# Substitutions in an antibody Fv against BMP8A

The target is human bone morphogenetic protein 8A (BMP8A).

Target sequence: AVRPLRRRQPKKSNELPQANRLPGIFDDVRGSHGRQVCRRHELYVSFQDLGWLDWVIAPQGYSAYYCEGECSFPLDSCMNATNHAILQSLVHLMKPNAVPKACCAPTKLSATSVLYYDSSNNVILRKHRNMVVKACGCH

Starting Fv, numbered sequentially along each chain: VH: EVQLVQSGAEVKKPGASVKVSCKASGYTFTDYYIHWVRQAPGQGLEWIGGINTKNGKTVYRRKFQGRVTMTADTSTSTVYMELSSLRSEDTAVYYCARASAVLVFDVWGQGTLVTVSS VL: DVQVTQSPSSLSASVGDRVTITCRSSQSLLHIFGVNMLSWYLHKPGKAPQLLIYEASKLESGVPDRFSGSGSGTDFTLTISSLQPEDFATYYCMQGFNYPATFGQGTKVEIK

The two are predicted to dock like this:
């Protein structure tokens, strides 16, 4: 007989730990390894690696981060889910072919200022919106 | 008037080196990079590399790495490009060009024909 | 390396014709600062290349306004609205987004 659904261990992410996983039960069932829930992961963007360093004066790179992870029901408070995503996840559980799971995506972004040269050799300081992921969630 | 004036034509044998000069005038030399672009007969334009005239740092196209050296003399507002181990396929007109740190070439030298023949 | 490809390789036209030349890049040339790093040059045999258009659409000082540039991302166009006798030349696009700077193969505009 088939057993009830197993609960995954979510992990809240406001920083960049790589948790060593770990383990859970009837999905023992599926032979799956434990899954990482939606959270923020470290990503450093180097302007040198992009080939921009000559005209980018400062910074030489920055911590941009990215969102990745599972948004499977049940969505708990550690996944920063919207009410819409919770409802979408419930409908997905009931009718998987009718609607997809919620997406793991940024819920909070911030700007970064960049100092650079333009084509006319002027030095420009500009604040660029939505450059840094501050928080992730299911939405 | 902003100008880049290059040295005269050169004829070289395979295996030799050539050094082409590019003298800048009419602007603050250390505010701009100097790049080098060549055109072989019947071919398009090919970027070789560039130099930051303020600090002497260079960037070279990979195929020229190890054979090209660019230097700048701020006291004479002159950039030099030396290409060594010359081959017949290095026969081309060599241009210097001015750019800010952004790669747009707004002023060009008149060109220097380098002929490599046996 | 970022590659740029021009089309056509050559064309024949008459004085007064509208001419368009396209340039396609292997990756987007749009920086996060909202600037397309593509420039257009005119080159005649025995003369230095001449900058016409920078940042995809900005006309260089002293260049006639019959020249215009358009496009964003990967696809760019140089337009000559009414071809003049001095416009018969080879035209090059160049990406300046990343080192190495790379030129298109050129488009020769010839008199018909």
């Amino acid at each position: 007989a088939v057993r009830p659904l197993r609960r995954r261990q979510p992990k809240k992410s406001n920083e960049l730990p790589q948790a060593n996983r770990l383990p859970g039960i009837f999905d023992d069932v599926r032979g799956s390894h434990g899954r990482q829930v939606c959270r923020r992961h470290e990503l450093y963007v180097s302007f040198q690696d992009l080939g921009w360093l000559d005209w980018v004066i400062a910074p030489q790179g920055y911590s941009a981060y990215y969102c990745e992870g599972e948004c499977s029901f049940p969505l708990d408070s550690c996944m920063n889910a919207t009410n819409h995503a919770i409802l979408q996840s419930l409908v997905h559980l009931m009718k998987p072919n009718a609607v997809p799971k919620a997406c793991c995506a940024p819920t909070k972004l911030s700007a970064t200022s960049v100092l650079y040269y333009d084509s006319s050799n002027n030095v420009i300081l500009r604040k660029h919106r939505n450059m840094v992921v501050k928080a992730c969630g299911c939405h | 008037e902003v100008q880049l004036v290059q040295s005269g034509a050169e004829v070289k044998k395979p295996g030799a080196s050539v050094k082409v000069s590019c003298k800048a005038s009419g602007y603050t030399f250390t505010d701009y990079y100097i790049h080098w672009v060549r055109q072989a007969p019947g071919q398009g334009l090919e970027w070789i590399g560039g130099i930051n005239t303020k600090n002497g740092k260079t960037v070279y196209r990979r195929k020229f790495q190890g054979r090209v050296t660019m230097t700048a003399d701020t006291s004479t507002s002159t950039v030099y490009m030396e290409l060594s181990s010359l081959r017949s396929e290095d026969t081309a007109v060599y241009y210097c060009a001015r750019a800010s740190a952004v790669l747009v070439f707004d002023v060009w030298g008149q060109g220097t024909l380098v002929t490599v023949s046996s | 390396d970022v590659q740029v490809t021009q089309s056509p390789s050559s064309l024949s036209a008459s004085v007064g014709d509208r001419v368009t030349i396209t340039c396609r890049s292997s990756q987007s040339l749009l920086h996060i600062f909202g600037v397309n790093m593509l420039s257009w040059y005119l080159h005649k045999p025995g003369k230095a290349p001449q900058l016409l258009i920078y940042e995809a659409s900005k006309l260089e000082s002293g260049v006639p306004d019959r020249f215009s540039g358009s496009g964003s991302g990967t696809d760019f166009t140089l337009t000559i609205s009414s071809l003049q006798p001095e416009d018969f030349a080879t035209y090059y696009c160049m990406q300046g987004f990343n080192y190495p700077a790379t030129f298109g193969q050129g488009t020769k505009v010839e008199i018909k």

Every structure and binding outcome here comes from computation rather than experiment.

## Heavy-chain V104->L; light-chain F33->L, N98->Y

Does heavy-chain V104->L with light-chain F33->L and N98->Y favour binding or disfavour it?

The prediction disfavours it. Neither this candidate nor the starting design docks reliably, so contacts cannot explain why. The starting design remains the running best.

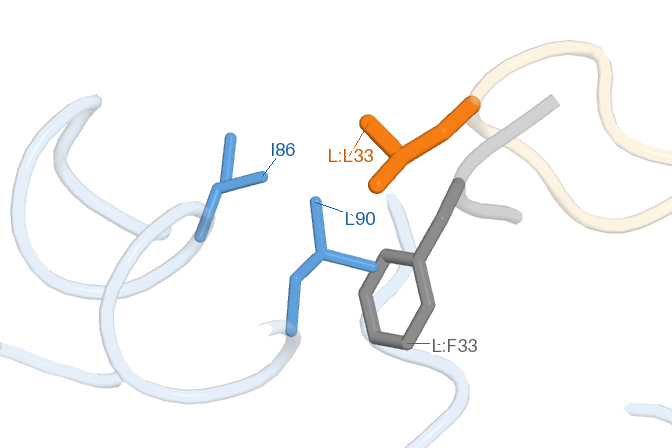
Light-chain F33->L (old side chain gray, new orange) with target I86 and L90 (blue), the old binder overlaid on the new pose. These views use one predicted model apiece and draw its polar contacts as dashes; the text counts only contacts that most of the models share.

## Heavy-chain A101->L, V102->F; light-chain F33->N

Would heavy-chain A101->L and V102->F with light-chain F33->N make the Fv bind any differently?

Yes, more weakly, as modelled. CDR-H3 gains hydrophobic bulk and CDR-L1 trades a ring for an amide, but no dependable pose emerges.

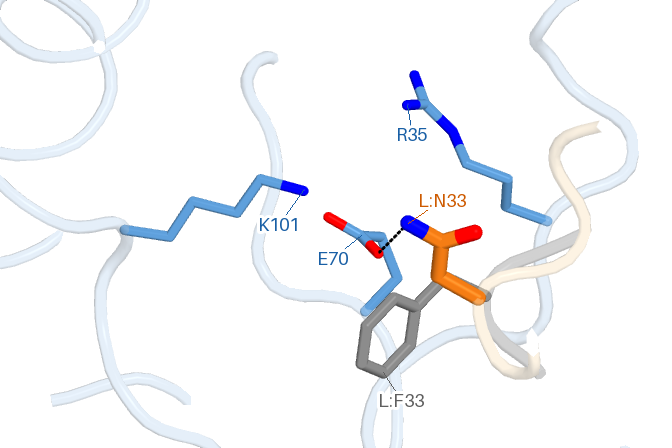
Light-chain F33->N with target R35, E70 and K101, old binder overlaid.

## Light-chain H31->N, F97->L, N98->Q

Does the light-chain H31->N, F97->L and N98->Q candidate improve binding?

No, it is a predicted regression. Two rings give way to smaller side chains, and the Fv's placement stays uncertain.

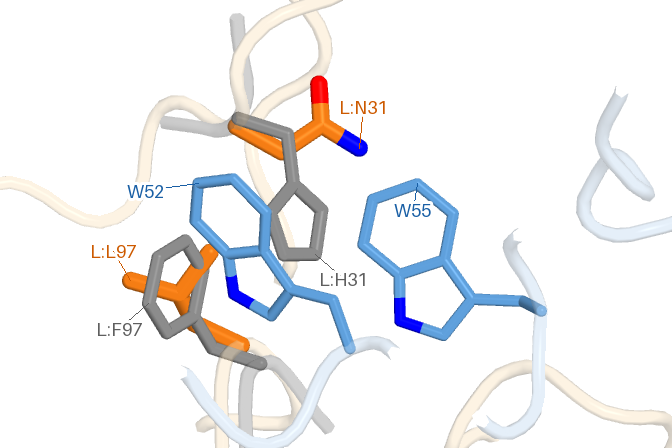
Light-chain H31->N and F97->L with target W52 and W55.

## Heavy-chain D31->L; light-chain F33->L

Do heavy-chain D31->L and light-chain F33->L leave the target more firmly bound?

No, less firmly, by prediction. Leucines replace a negative charge and an aromatic ring, and either change could be responsible.

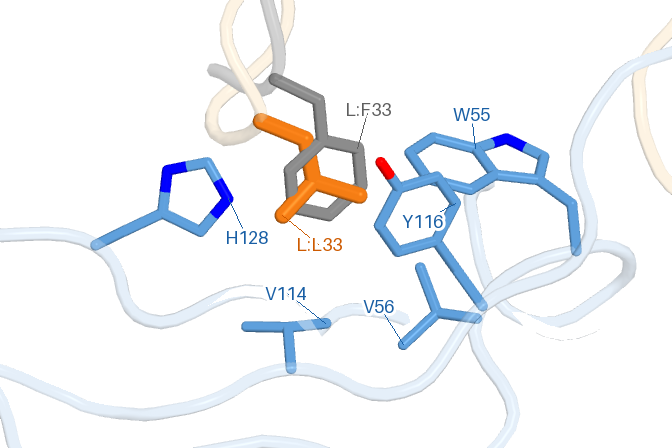
Light-chain F33->L with target W55, V114, Y116 and H128.

## Heavy-chain Y32->Q, A101->K; light-chain I32->V

Do heavy-chain Y32->Q and A101->K with light-chain I32->V favour binding or disfavour it?

They disfavour it in the model. CDR-H1 loses a ring, CDR-H3 gains a charge and CDR-L1 is trimmed, with no trustworthy contacts to show which matters.

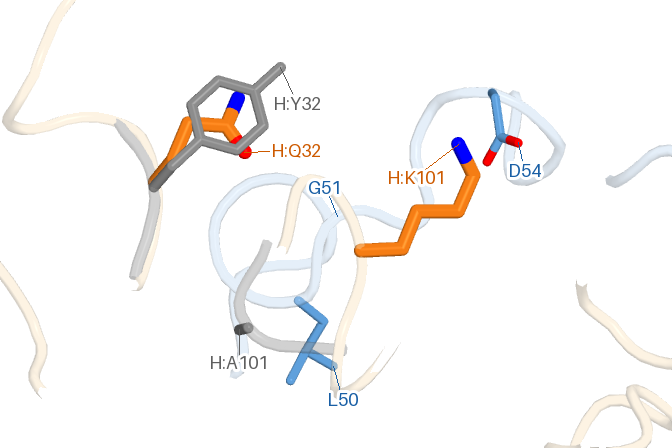
Heavy-chain A101->K and Y32->Q with target L50, G51 and D54, old binder overlaid.

## Light-chain H31->W, N98->V, Y99->R

Would a candidate with light-chain H31->W, N98->V and Y99->R bind differently from the running best?

Yes, it is expected to bind more weakly. A larger ring in CDR-L1 and a positive charge in CDR-L3 leave the pose unresolved.

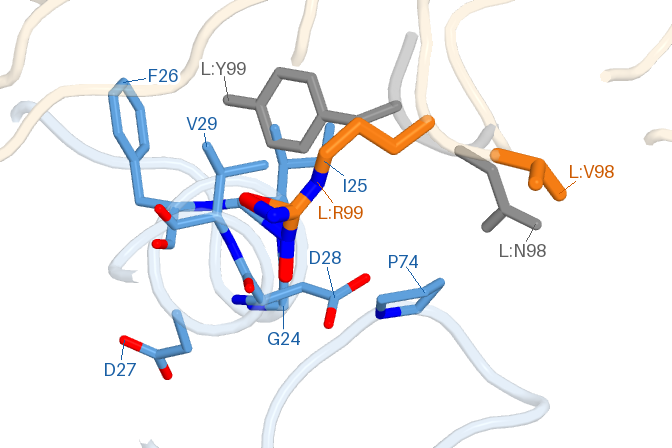
Light-chain Y99->R and N98->V with target F26, D27 and D28, old binder overlaid.

## Heavy-chain A101->M; light-chain F33->V, N98->T

Is heavy-chain A101->M with light-chain F33->V and N98->T an improvement?

No, computed binding regresses. A flexible methionine arrives with two β-branched residues, so their effects cannot be separated.

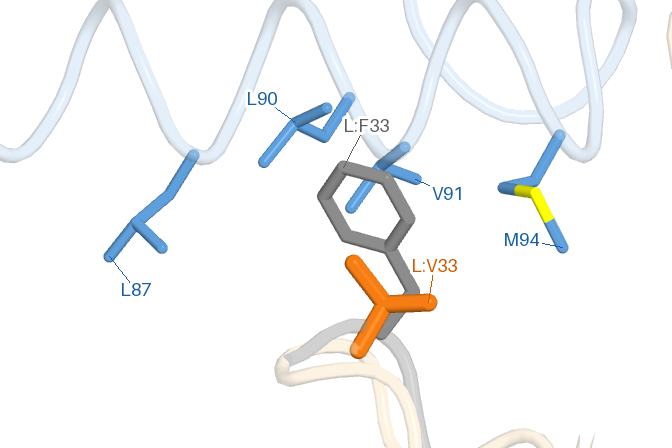
Light-chain F33->V with target L87, L90, V91 and M94, old binder overlaid.

## Heavy-chain A101->Y; light-chain F97->W

With heavy-chain A101->Y and light-chain F97->W, is the target held more firmly?

No, less firmly, as computed. Added aromatic bulk in both CDR3 loops yields no convincing fit.

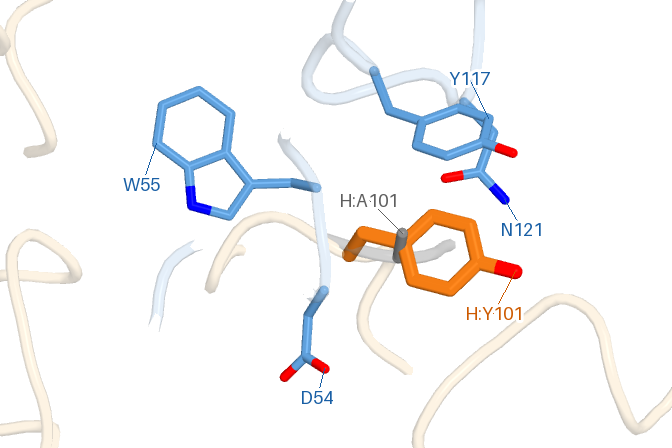
Heavy-chain A101->Y with target D54, W55, Y117 and N121.

## Heavy-chain S100->T; light-chain E55->L, Y99->H

Does heavy-chain S100->T with light-chain E55->L and Y99->H help binding or hinder it?

It hinders predicted binding. The substitutions add a methyl group, remove a charge and shrink a ring, but the pose is too uncertain to interpret.

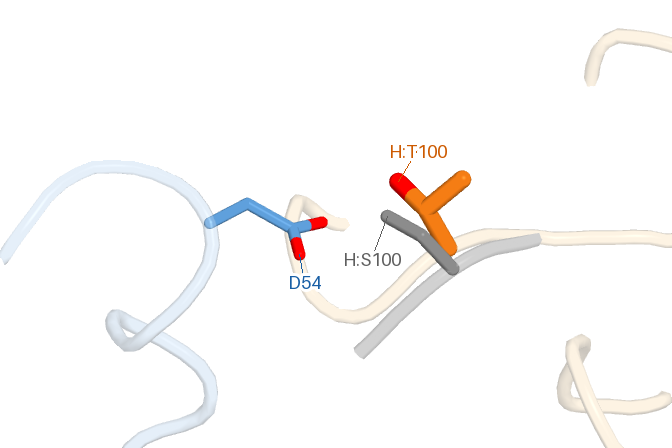
Heavy-chain S100->T with target D54, old binder overlaid.

## Heavy-chain A101->M, V102->H; light-chain H31->Y

Would heavy-chain A101->M and V102->H with light-chain H31->Y make the Fv bind any differently?

No, essentially no differently in the model. The substitutions may be neutral or may offset one another. Docking stays doubtful, and none is kept.

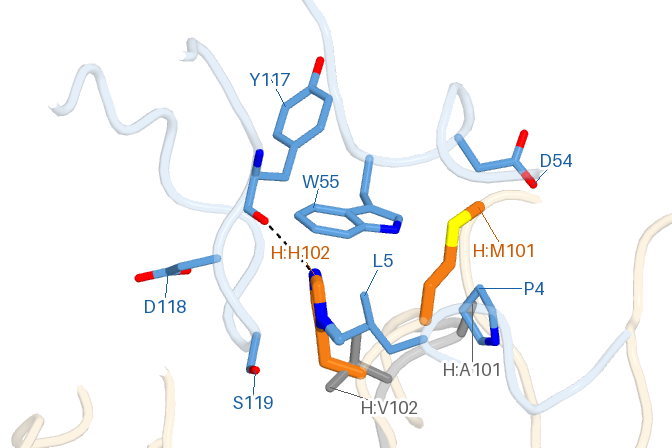
Heavy-chain V102->H and A101->M with target D54, W55, Y117 and S119, old binder overlaid.

## Heavy-chain Y32->H; light-chain H31->W, F97->V

Does heavy-chain Y32->H with light-chain H31->W and F97->V represent an improvement?

No, a regression is predicted, again without a credible pose. Leucine, tryptophan and valine at light-chain 97 all appear in losing candidates, though never alone.

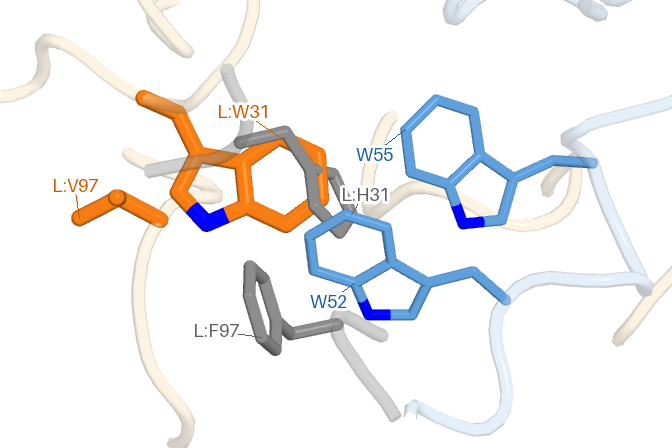
Light-chain H31->W and F97->V with target W52 and W55.

## Heavy-chain D31->S; light-chain H31->N

Do heavy-chain D31->S and light-chain H31->N give a firmer hold than the running best?

No, the modelled hold is weaker. Both new residues are small, neutral and polar, and no reliable contacts account for the loss.

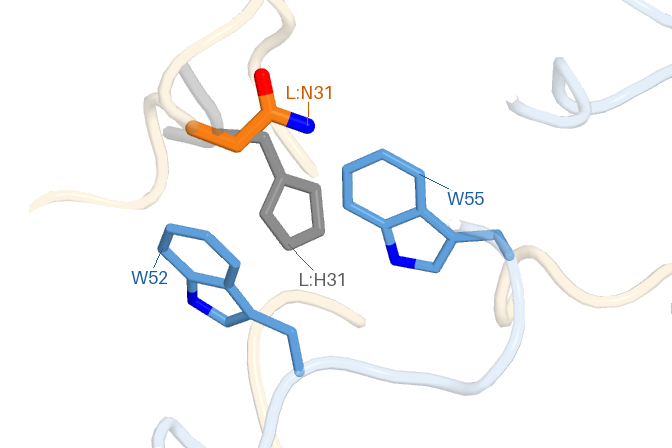
Light-chain H31->N with target W52 and W55.

## Light-chain H31->M, F33->I, N98->L

Do light-chain H31->M, F33->I and N98->L favour binding or disfavour it?

They are predicted to disfavour it. Making all these positions hydrophobic is not enough to define a pose.

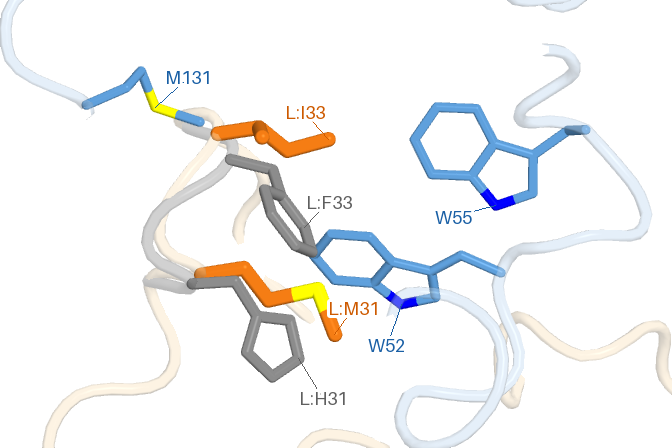
Light-chain F33->I and H31->M with target W52, W55 and M131, old binder overlaid.

## Light-chain H31->N, N98->Q, Y99->N

Would light-chain H31->N, N98->Q and Y99->N change how strongly the Fv binds?

No, computed binding is about the same. These amides can form hydrogen bonds, but no partners can be assigned with confidence. The starting design remains the running best.

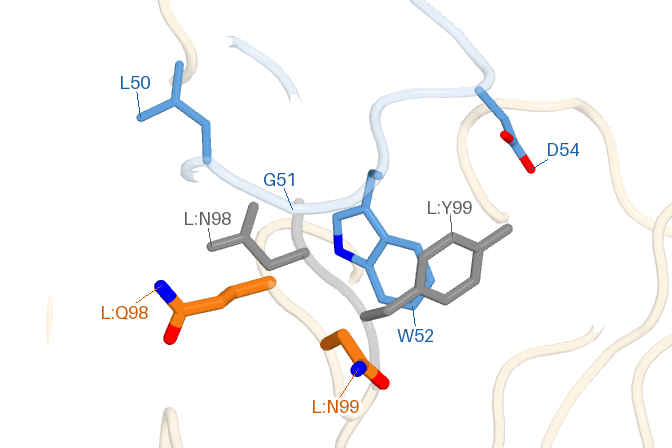
Light-chain Y99->N and N98->Q with target L50, G51, W52 and D54.

## Heavy-chain V102->I, D106->R; light-chain H31->I

Do heavy-chain V102->I and D106->R with light-chain H31->I improve binding?

Yes, the predicted improvement is large, and this candidate becomes the running best. Unlike the starting design, it has a defined pose. Heavy-chain I102 in CDR-H3 rests against target W55 and S119, while light-chain I31 in CDR-L1 also meets target W55. Heavy-chain R106, also in CDR-H3, hydrogen-bonds to target S119, including its backbone, and to target S120.

The isoleucines plausibly suit tryptophan's broad nonpolar face. Arginine reaches further than aspartate and can donate hydrogen bonds to serine and backbone oxygens. The substitutions arrive together, so none earns the credit alone.

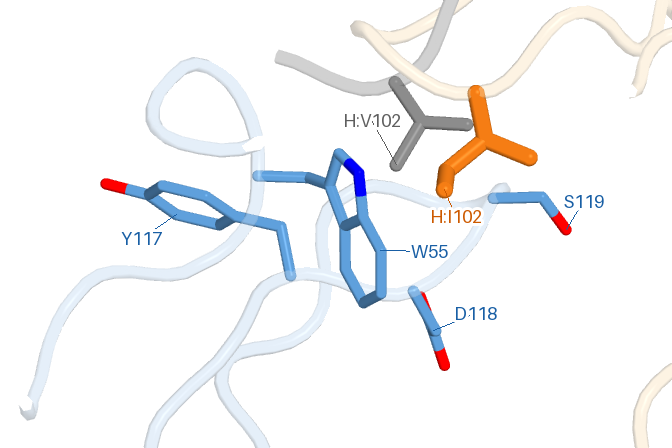
Heavy-chain V102->I with target W55, Y117, D118 and S119.

## Heavy-chain S100->G; light-chain G96->S

Do heavy-chain S100->G and light-chain G96->S leave the target bound more firmly than the running best does?

Yes, more firmly, by prediction, and both carry forward. Heavy-chain S100 in CDR-H3 hydrogen-bonds to the backbone of target S119 and lies against target S119 and N121, whereas glycine only grazes N121. Light-chain 96 in CDR-L3 has no persistent target contact before or after.

Nearby contacts rearrange. Heavy-chain A101 leaves target D54, settles against target Y117 and hydrogen-bonds through its backbone to target N121. Target S119 gains contact with light-chain Y54, but loses contact with heavy-chain V104 and its side-chain hydrogen bond with heavy-chain R106. Glycine's flexibility may let CDR-H3 seat better, although the new serine could contribute indirectly.

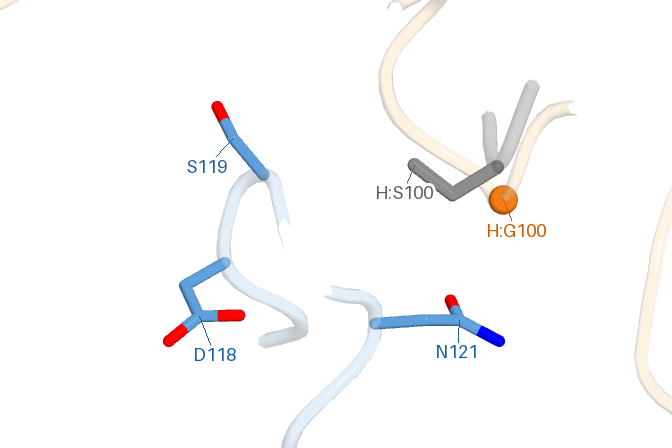
Heavy-chain S100->G with target D118, S119 and N121.

## Heavy-chain Y33->R, A101->K; light-chain F33->K

Do heavy-chain Y33->R and A101->K with light-chain F33->K favour binding or disfavour it?

They favour it in the model, and all are kept. Heavy-chain Y33 in CDR-H1 hardly reaches target D54, whereas the positively charged arginine forms a salt bridge with it. Heavy-chain K101 retains alanine's contacts with target W55 and Y117 and its backbone hydrogen bond to target N121.

Light-chain F33 nestles among target W55, V114, Y116, H128 and M131, but lysine makes no lasting contact. The pose shifts: light-chain I32 moves from target W52 to target H128 and M131, and heavy-chain I102 picks up target D118. The salt bridge and repacking may outweigh the lost aromatic contacts, though no substitution is isolated.

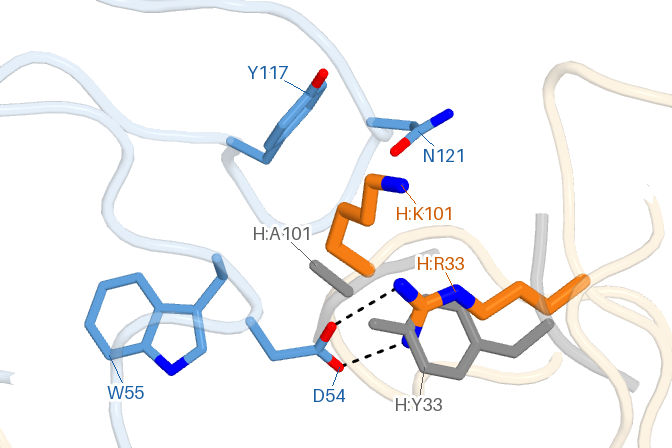
Heavy-chain A101->K and Y33->R with target D54, W55, Y117 and N121.

## The resulting design and what BMP8A wants

This last candidate is the overall best, predicted to bind far better than the starting design, with moderate confidence in its interface.

Final sequence: VH: EVQLVQSGAEVKKPGASVKVSCKASGYTFTDYRIHWVRQAPGQGLEWIGGINTKNGKTVYRRKFQGRVTMTADTSTSTVYMELSSLRSEDTAVYYCARAGKILVFRVWGQGTLVTVSS VL: DVQVTQSPSSLSASVGDRVTITCRSSQSLLIIKGVNMLSWYLHKPGKAPQLLIYEASKLESGVPDRFSGSGSGTDFTLTISSLQPEDFATYYCMQSFNYPATFGQGTKVEIK

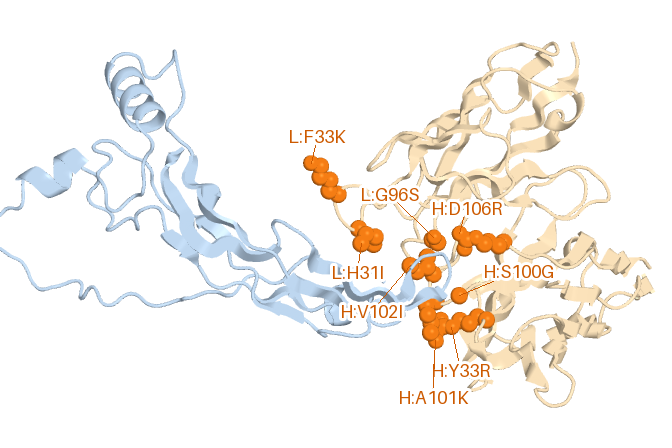
The final complex, with the target pale blue, the binder pale orange and side chains that differ from the start as orange spheres.

The predictions favour nonpolar packing around target W55, supplied by heavy-chain I102, light-chain I31 and M37, and probably the hydrocarbon stem of heavy-chain K101. Light-chain I31 also covers target W52, while light-chain I32 extends the packing to target H128 and M131.

Around this patch they favour polar partners: arginine at heavy-chain 33 for target D54, and a long hydrogen-bond donor, again arginine, at heavy-chain 106 for target S119 and S120. Light-chain Y54 packs against target S119, and light-chain E55 hydrogen-bonds to it. Target N121 meets heavy-chain Y32 and the backbones of heavy-chain D31 and K101, perhaps helped by glycine at heavy-chain 100.

The predictions discourage replacing heavy-chain D31 or Y32 or light-chain F97, since every candidate doing so fares worse, although each carries other substitutions and lacks a reliable pose. Indiscriminate hydrophobic bulk is also unpromising. Such warnings depend on context: heavy-chain A101->K appears in both a losing candidate and the overall best.